User: The target is a bacterial inner membrane protein, possibly a single domain of it.

Target sequence: MDKGIGFSRTILLDWLDVTASLVVQKMDPLGIRQRLANTISGTVTGIDAQRKTIDVLSAIWVKTGKTAPRIHQEALALFPTLSSSGERLWLHYGLTLVCYPFFRKCVAAIGQISRTEEIITRKMIKDRIAGEYGHLGALDRSVERIIASLTNWGILAHTEQKQNYRILLHNFASSENLQSWLLSCALQAHPSDAIPFDDLVHLPELYPFRITIGVDCLRRDRRFEVQRQGGGLDMVKIAETEK

Starting binder: MRRRRFSEEEEDELLNFLKVLMLIFARQMAKMGKELTQEEFKRRSWEEFKKRGISYEDFIDLLEEFLS

The predicted pose of the binder on its target:
Amino acid sequence: MDKGIGFSRTILLDWLDVTASLVVQKMDPLGIRQRLANTISGTVTGIDAQRKTIDVLSAIWVKTGKTAPRIHQEALALFPTLSSSGERLWLHYGLTLVCYPFFRKCVAAIGQISRTEEIITRKMIKDRIAGEYGHLGALDRSVERIIASLTNWGILAHTEQKQNYRILLHNFASSENLQSWLLSCALQAHPSDAIPFDDLVHLPELYPFRITIGVDCLRRDRRFEVQRQGGGLDMVKIAETEK
Amino acid sequence: MRRRRFSEEEEDELLNFLKVLMLIFARQMAKMGKELTQEEFKRRSWEEFKKRGISYEDFIDLLEEFLS
């Protein structure tokens, strides 16, 4: 189980920006790892901790080139066009959803809790994960790393009490393409092949991001297949082939 | 397709060893004001894998996985 969780270190948003920029520049994998070692060395001490941290950064921005090549290629095309860290966060987050199933489970839990709670605690998140996915003692440390990362990314904020977090819900996109790209990540990461459009745009794991596009946007988008079913339901899936 | 010579756990341990070696060698090269090249990384890493009794063919497979 520990080997399958994977999100084993706190990840700073600035490190993701550096990683993304190096991949956009087409730096070779060894070069990327050397630059990341230098980037994190002021914060992460110890060679094993540094290795694990670089592994997470690489999994998100390097390994996705092999495992989700269309999503990755489009993220690389978008990255240099996004001048704000808030919009670049869409790319980091979407790739993390695709790359780390446990990250998806954690942010989905947070999204579900946020429907009824303004203040979220570490205990609430851990209890929901344990109740939904079994009692896995190794999960607590990964949950803490994910929460710390989301706090650094600006998706959660500390309150006066260290154990308590406030949700920050104000990430907007400048373009429909960025929104549909994130939806493709969420769908790729989702356990079902096809889901209703209304469910897709309201997935709890997308809670940090405001989605304003309608289903017609996805009908025009080559990344998706949209099929009307009985009762007026629009089912959305990832297209199997490009046009 | 090539038969696996290592269990999944053994392969992970060897890839982690490569990752640790990269950090060690990069740190050493940085003290000399230099970057670690792929050829130097391969050369130094092979000496360490050879000590462990790993065949050159198996080492190259692991290295290619690390660099891919």

The structures and binding effects described here, however plausible, are predictions rather than measurements.

What does the binder mutation F66Y do as a first step?

Reply: Predicted affinity is about unchanged, so the starting design remains the reference. Either ring at this helix 3 position rests against target R33. The variant adds a backbone hydrogen bond to R33 and brings binder L67 against target L30, but binder R27 loses its hydrogen bond to target Q50. Such changes may offset each other.

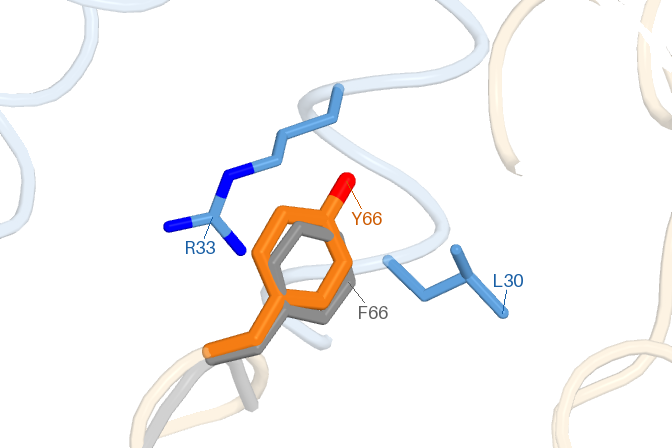
F66Y near target L30 and R33, with the old side chain gray, the new one orange and target residues blue. Throughout, dashed lines are the polar contacts of just the one model drawn; the text counts only contacts that most of the models share.

User: What about L23K in helix 1?

Reply: Predicted affinity falls sharply. Binder L23 nestles against target I47, Q50 and R51, whereas the lysine variant cannot be placed reliably. A positive charge probably suits neither the nonpolar I47 nor the positive R51.

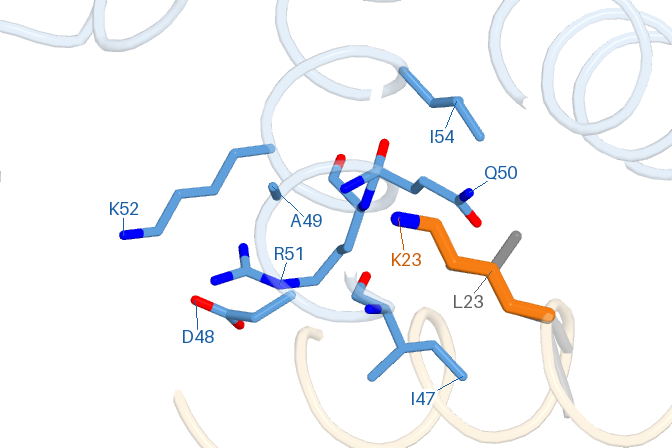
L23K overlaid on the reference pose, near target I47, Q50 and R51.

User: And N16L, on the same helix?

Reply: It brings a large predicted loss. Binder N16 touches target R51 and hydrogen-bonds to it. Leucine is similar in size, but its side chain cannot form that bond, which may explain why no dependable complex emerges.

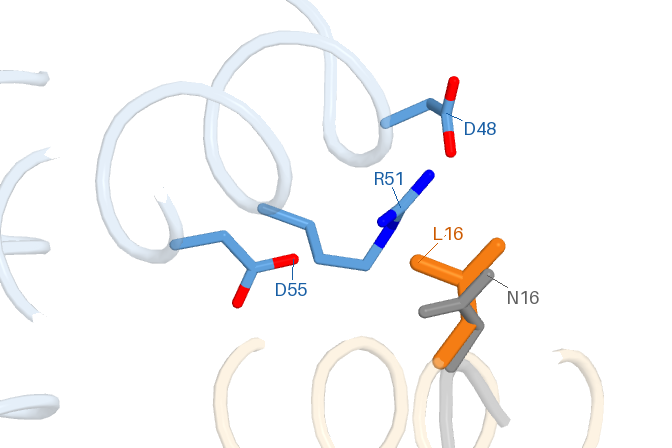
N16L overlaid on the reference pose, beside target D48, R51 and D55.

User: How does N16Y fare?

Reply: It is predicted to bind far worse, and its placement is uncertain. Tyrosine can form hydrogen bonds, but its hydroxyl sits beyond a bulky ring, probably too far out to reproduce asparagine's bond to target R51.

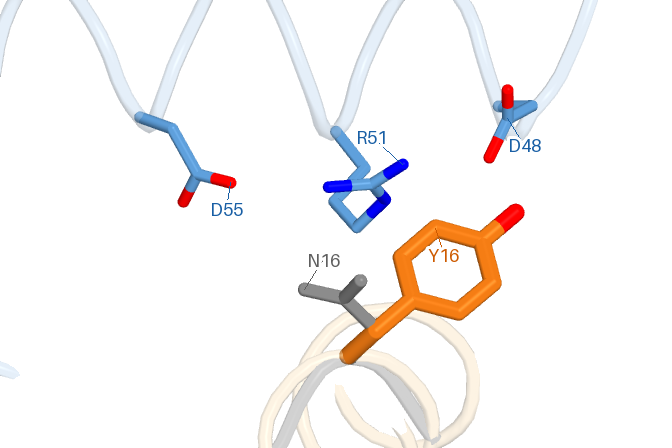
N16Y superimposed on the reference pose, with target D48, R51 and D55.

User: What happens with M22W?

Reply: The calculation strongly disfavors it. Binder M22, in helix 1, lies against target L30 and R33, and the variant has no convincing bound arrangement. Flexible methionine may fit where a large, rigid ring cannot.

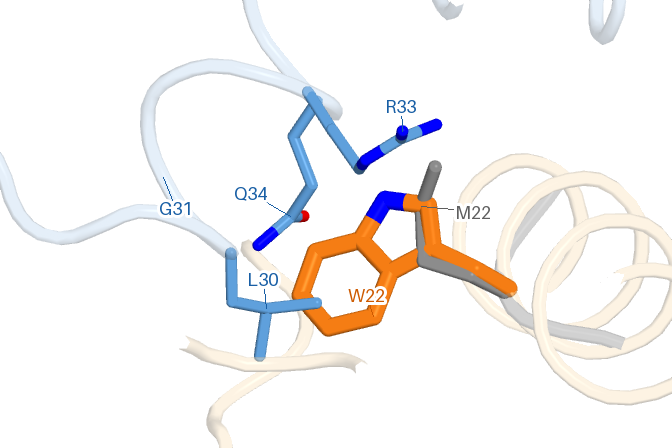
M22W laid over the reference pose, near target L30, R33 and Q34.

User: Suppose the mutation is A26K.

Reply: That is expected to hurt badly. Binder A26, in helix 1, only grazes target Q34. The variant's position is unresolved, but a long, positive side chain could crowd this spot or repel nearby target arginines.

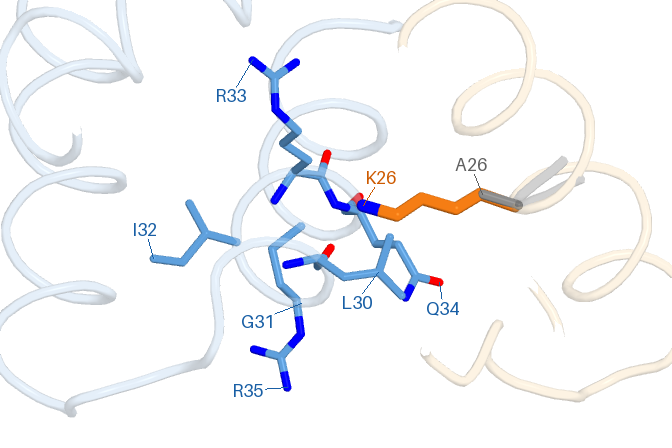
A26K overlaid on the reference pose, beside target R33, Q34 and R35.

User: Back at binder position 16, what about N16F?

Reply: The result is a large predicted loss, with no settled pose. Phenylalanine adds bulk and has no polar group to replace asparagine's hydrogen bond to target R51, so both size and chemistry may count against it.

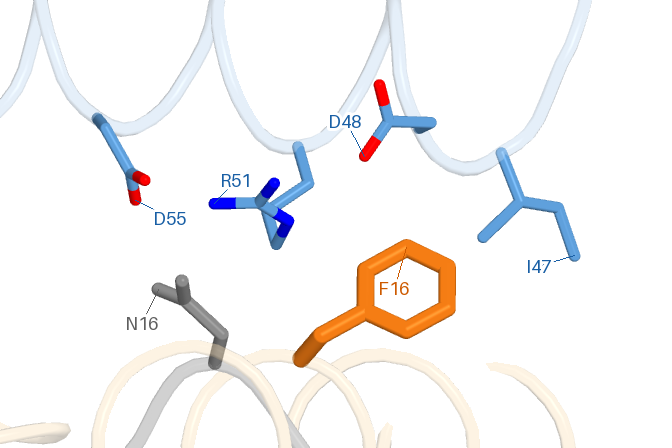
N16F with target I47, D48, R51 and D55.

User: What does L36K do in the loop after helix 1?

Reply: Predicted affinity drops steeply. Binder L36 makes a backbone hydrogen bond to target Q34, and the variant yields no trustworthy pose. Lysine could in principle keep that bond, so the contact does not explain the loss.

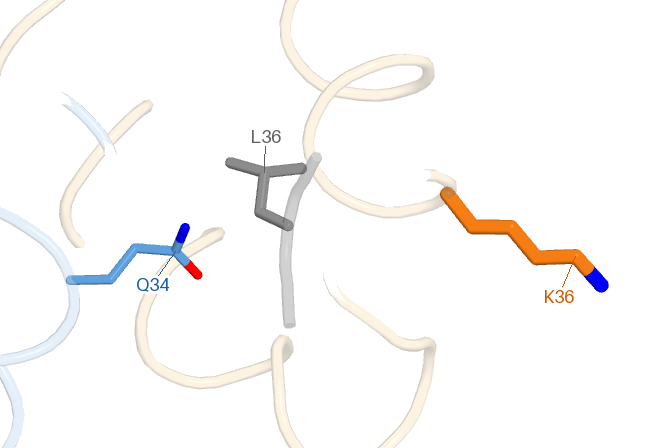
L36K superimposed on the reference pose, next to target Q34.

User: How about N16D?

Reply: It is predicted to bind about as well as the reference, which stays in place. Aspartate keeps asparagine's size and its contact with target R51, now through a salt bridge. It also sits near the negative target D55, and repulsion may cancel any benefit.

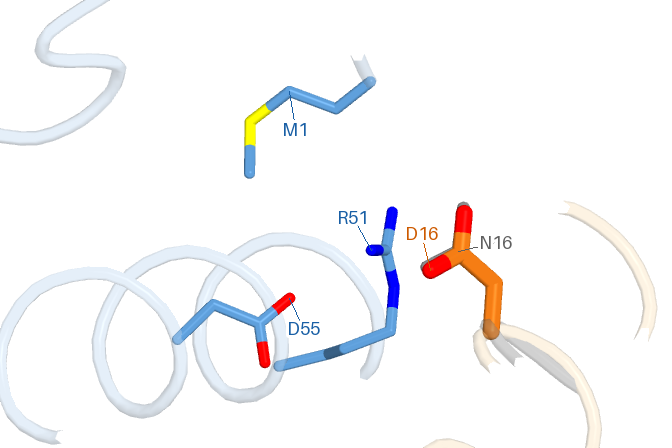
N16D with target R51 and D55.

User: What comes of E8D in helix 1?

Reply: Predicted affinity rises, and this variant becomes the reference. Neither residue at binder position 8 contacts the target steadily, but the binder shifts. Binder D12 now forms salt bridges with target R51 and K52, while also nearing the like-charged target D48, and binder K19 leaves the positive target R33. The gain probably comes from this rearrangement, though the contacts do not show why E8D causes it.

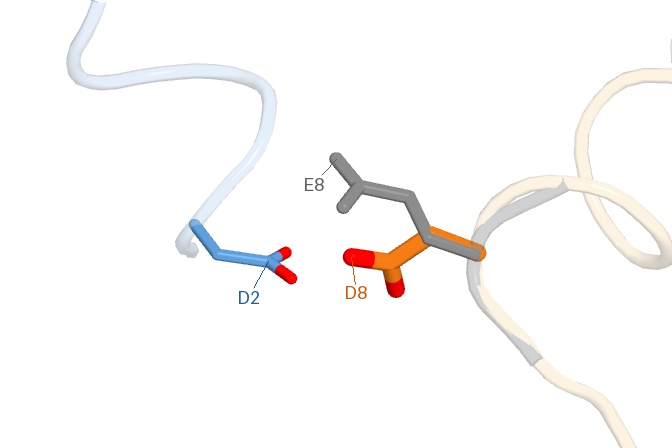
E8D near target D2, with the old binder laid onto the new pose.

User: With E8D in place, what does F66Y do?

Reply: This step gives a predicted loss. Binder F66 now touches target R33 and R51, whereas tyrosine keeps only the R33 contacts. The binder shifts, and its D12 loses the salt bridges to target R51 and K52, which may outweigh a regained bridge between binder K19 and target D55. A mutation that is neutral in one background can be costly in another.

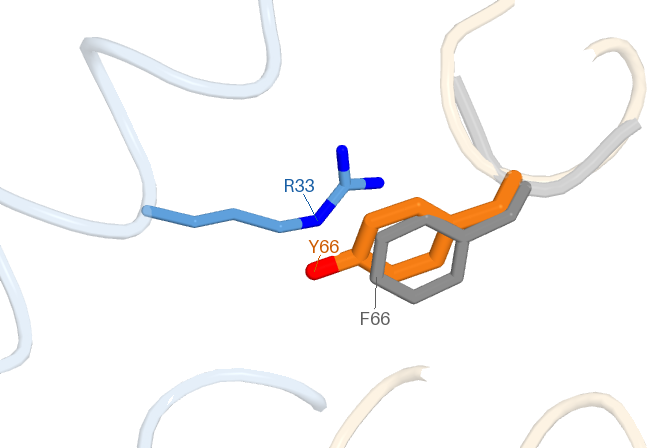
F66Y beside target R33, with the old binder laid onto the new pose.

User: And D12L, in helix 1?

Reply: It is predicted to bind worse. Leucine removes the like-charge pairing with target D48, but gives up the bridges to target R51 and K52 and finds no lasting contact. The pose moves, and binder N16 loses a hydrogen bond to target D48. The aspartate seems to help hold the binder in position.

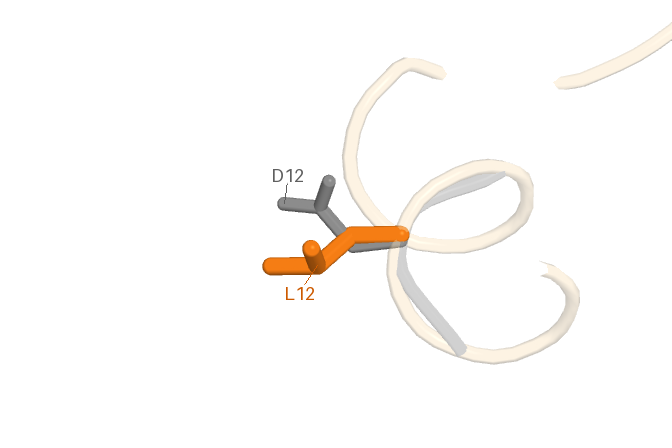
D12L with the old binder laid onto the new pose and no target residue close enough to draw.

User: What does L23K do in the E8D background?

Reply: Again the predicted loss is large, with no reliable placement. Binder L23 now only brushes target A37 and I47, so lost packing explains little. Putting a charge beside those nonpolar residues may be the greater problem.

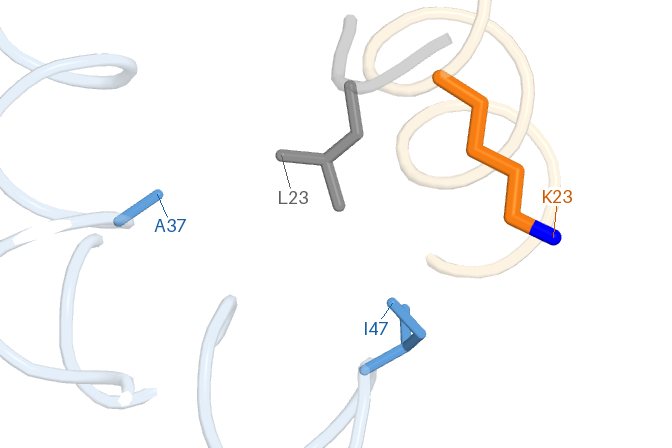
L23K overlaid on the reference pose, near target A37 and I47.

User: What about S68L at the binder's C-terminus?

Reply: Predicted affinity holds roughly level, so the mutation is not kept. The backbone hydrogen bond to target S58 survives, and leucine adds contact with target K66, to no evident advantage.

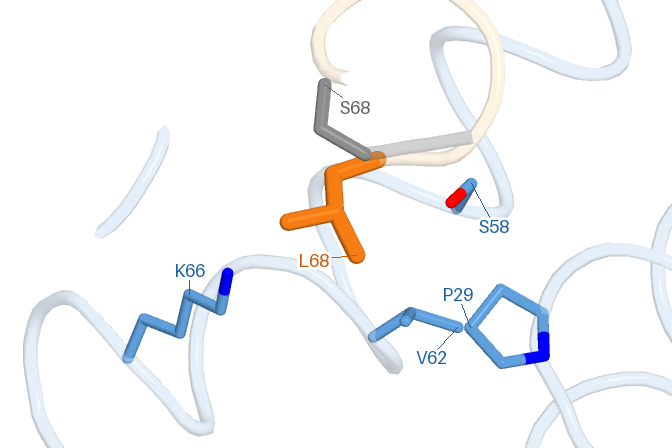
S68L with target P29, S58, V62 and K66.

User: How does N16W turn out?

Reply: It is heavily disfavored by the calculation. In the reference, binder N16 fits against target I47, D48 and R51, hydrogen-bonding to D48 and R51. Tryptophan leaves the pose in doubt, probably because it is too bulky to preserve that arrangement.

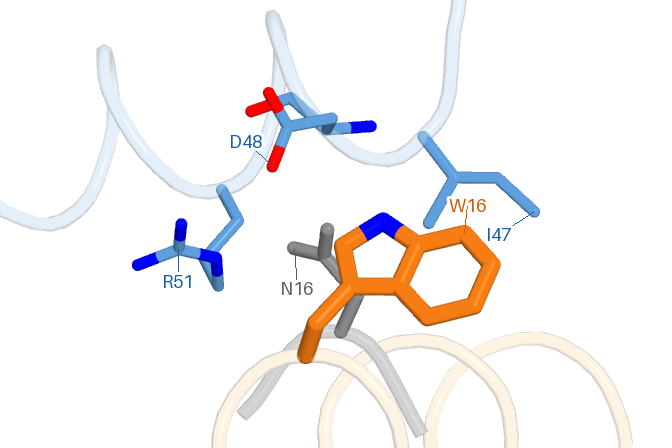
N16W with target I47, D48 and R51.

User: And K19L, in helix 1?

Reply: It is predicted to bind better, so it joins E8D in the reference. Leucine rests against target I47, Q50 and R51 just as lysine does, although binder F66 loses its contact with R51. The likely benefit is that leucine offers I47 a nonpolar partner without putting a positive charge beside R51.

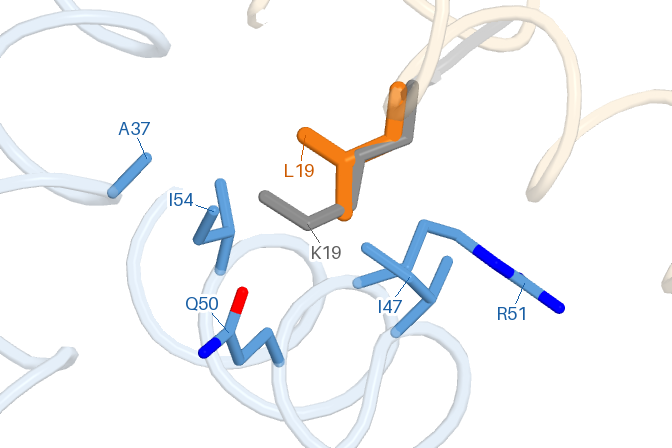
K19L among target A37, I47, Q50, R51 and I54.

User: Which design is best overall, and what does this target want from a binder?

Reply: The best design carries E8D and K19L, and it is predicted to bind far better than the start, with a confidently modelled interface.

Final binder: MRRRRFSDEEEDELLNFLLVLMLIFARQMAKMGKELTQEEFKRRSWEEFKKRGISYEDFIDLLEEFLS

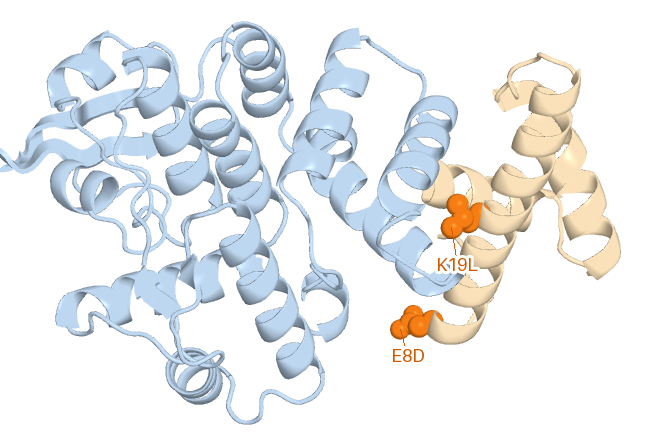
The whole final complex, with the target pale blue, the binder pale orange and the E8D and K19L side chains as orange spheres.

The predictions favor a binder that covers two patches. Around target I47 and R51, they favor a negative side chain at binder position 12 to pair with R51, a compact hydrogen-bonding one at 16, and leucine over lysine at 19 and 23. Binder L15 and V20 add nonpolar contact there, and aspartate at binder position 8 seems to help indirectly through the pose.

Around target L30 and R33, the modelled interface rests on the nonpolar binder residues M22, L36, F41, F66 and L67, with binder Q38 hydrogen-bonding to the backbone of L30.

On the binder, the predictions argue against leucine or aromatic rings at 16, tryptophan at 22 and lysine at 23, 26 or 36. With E8D present, they also disfavor leucine at 12 and tyrosine at 66.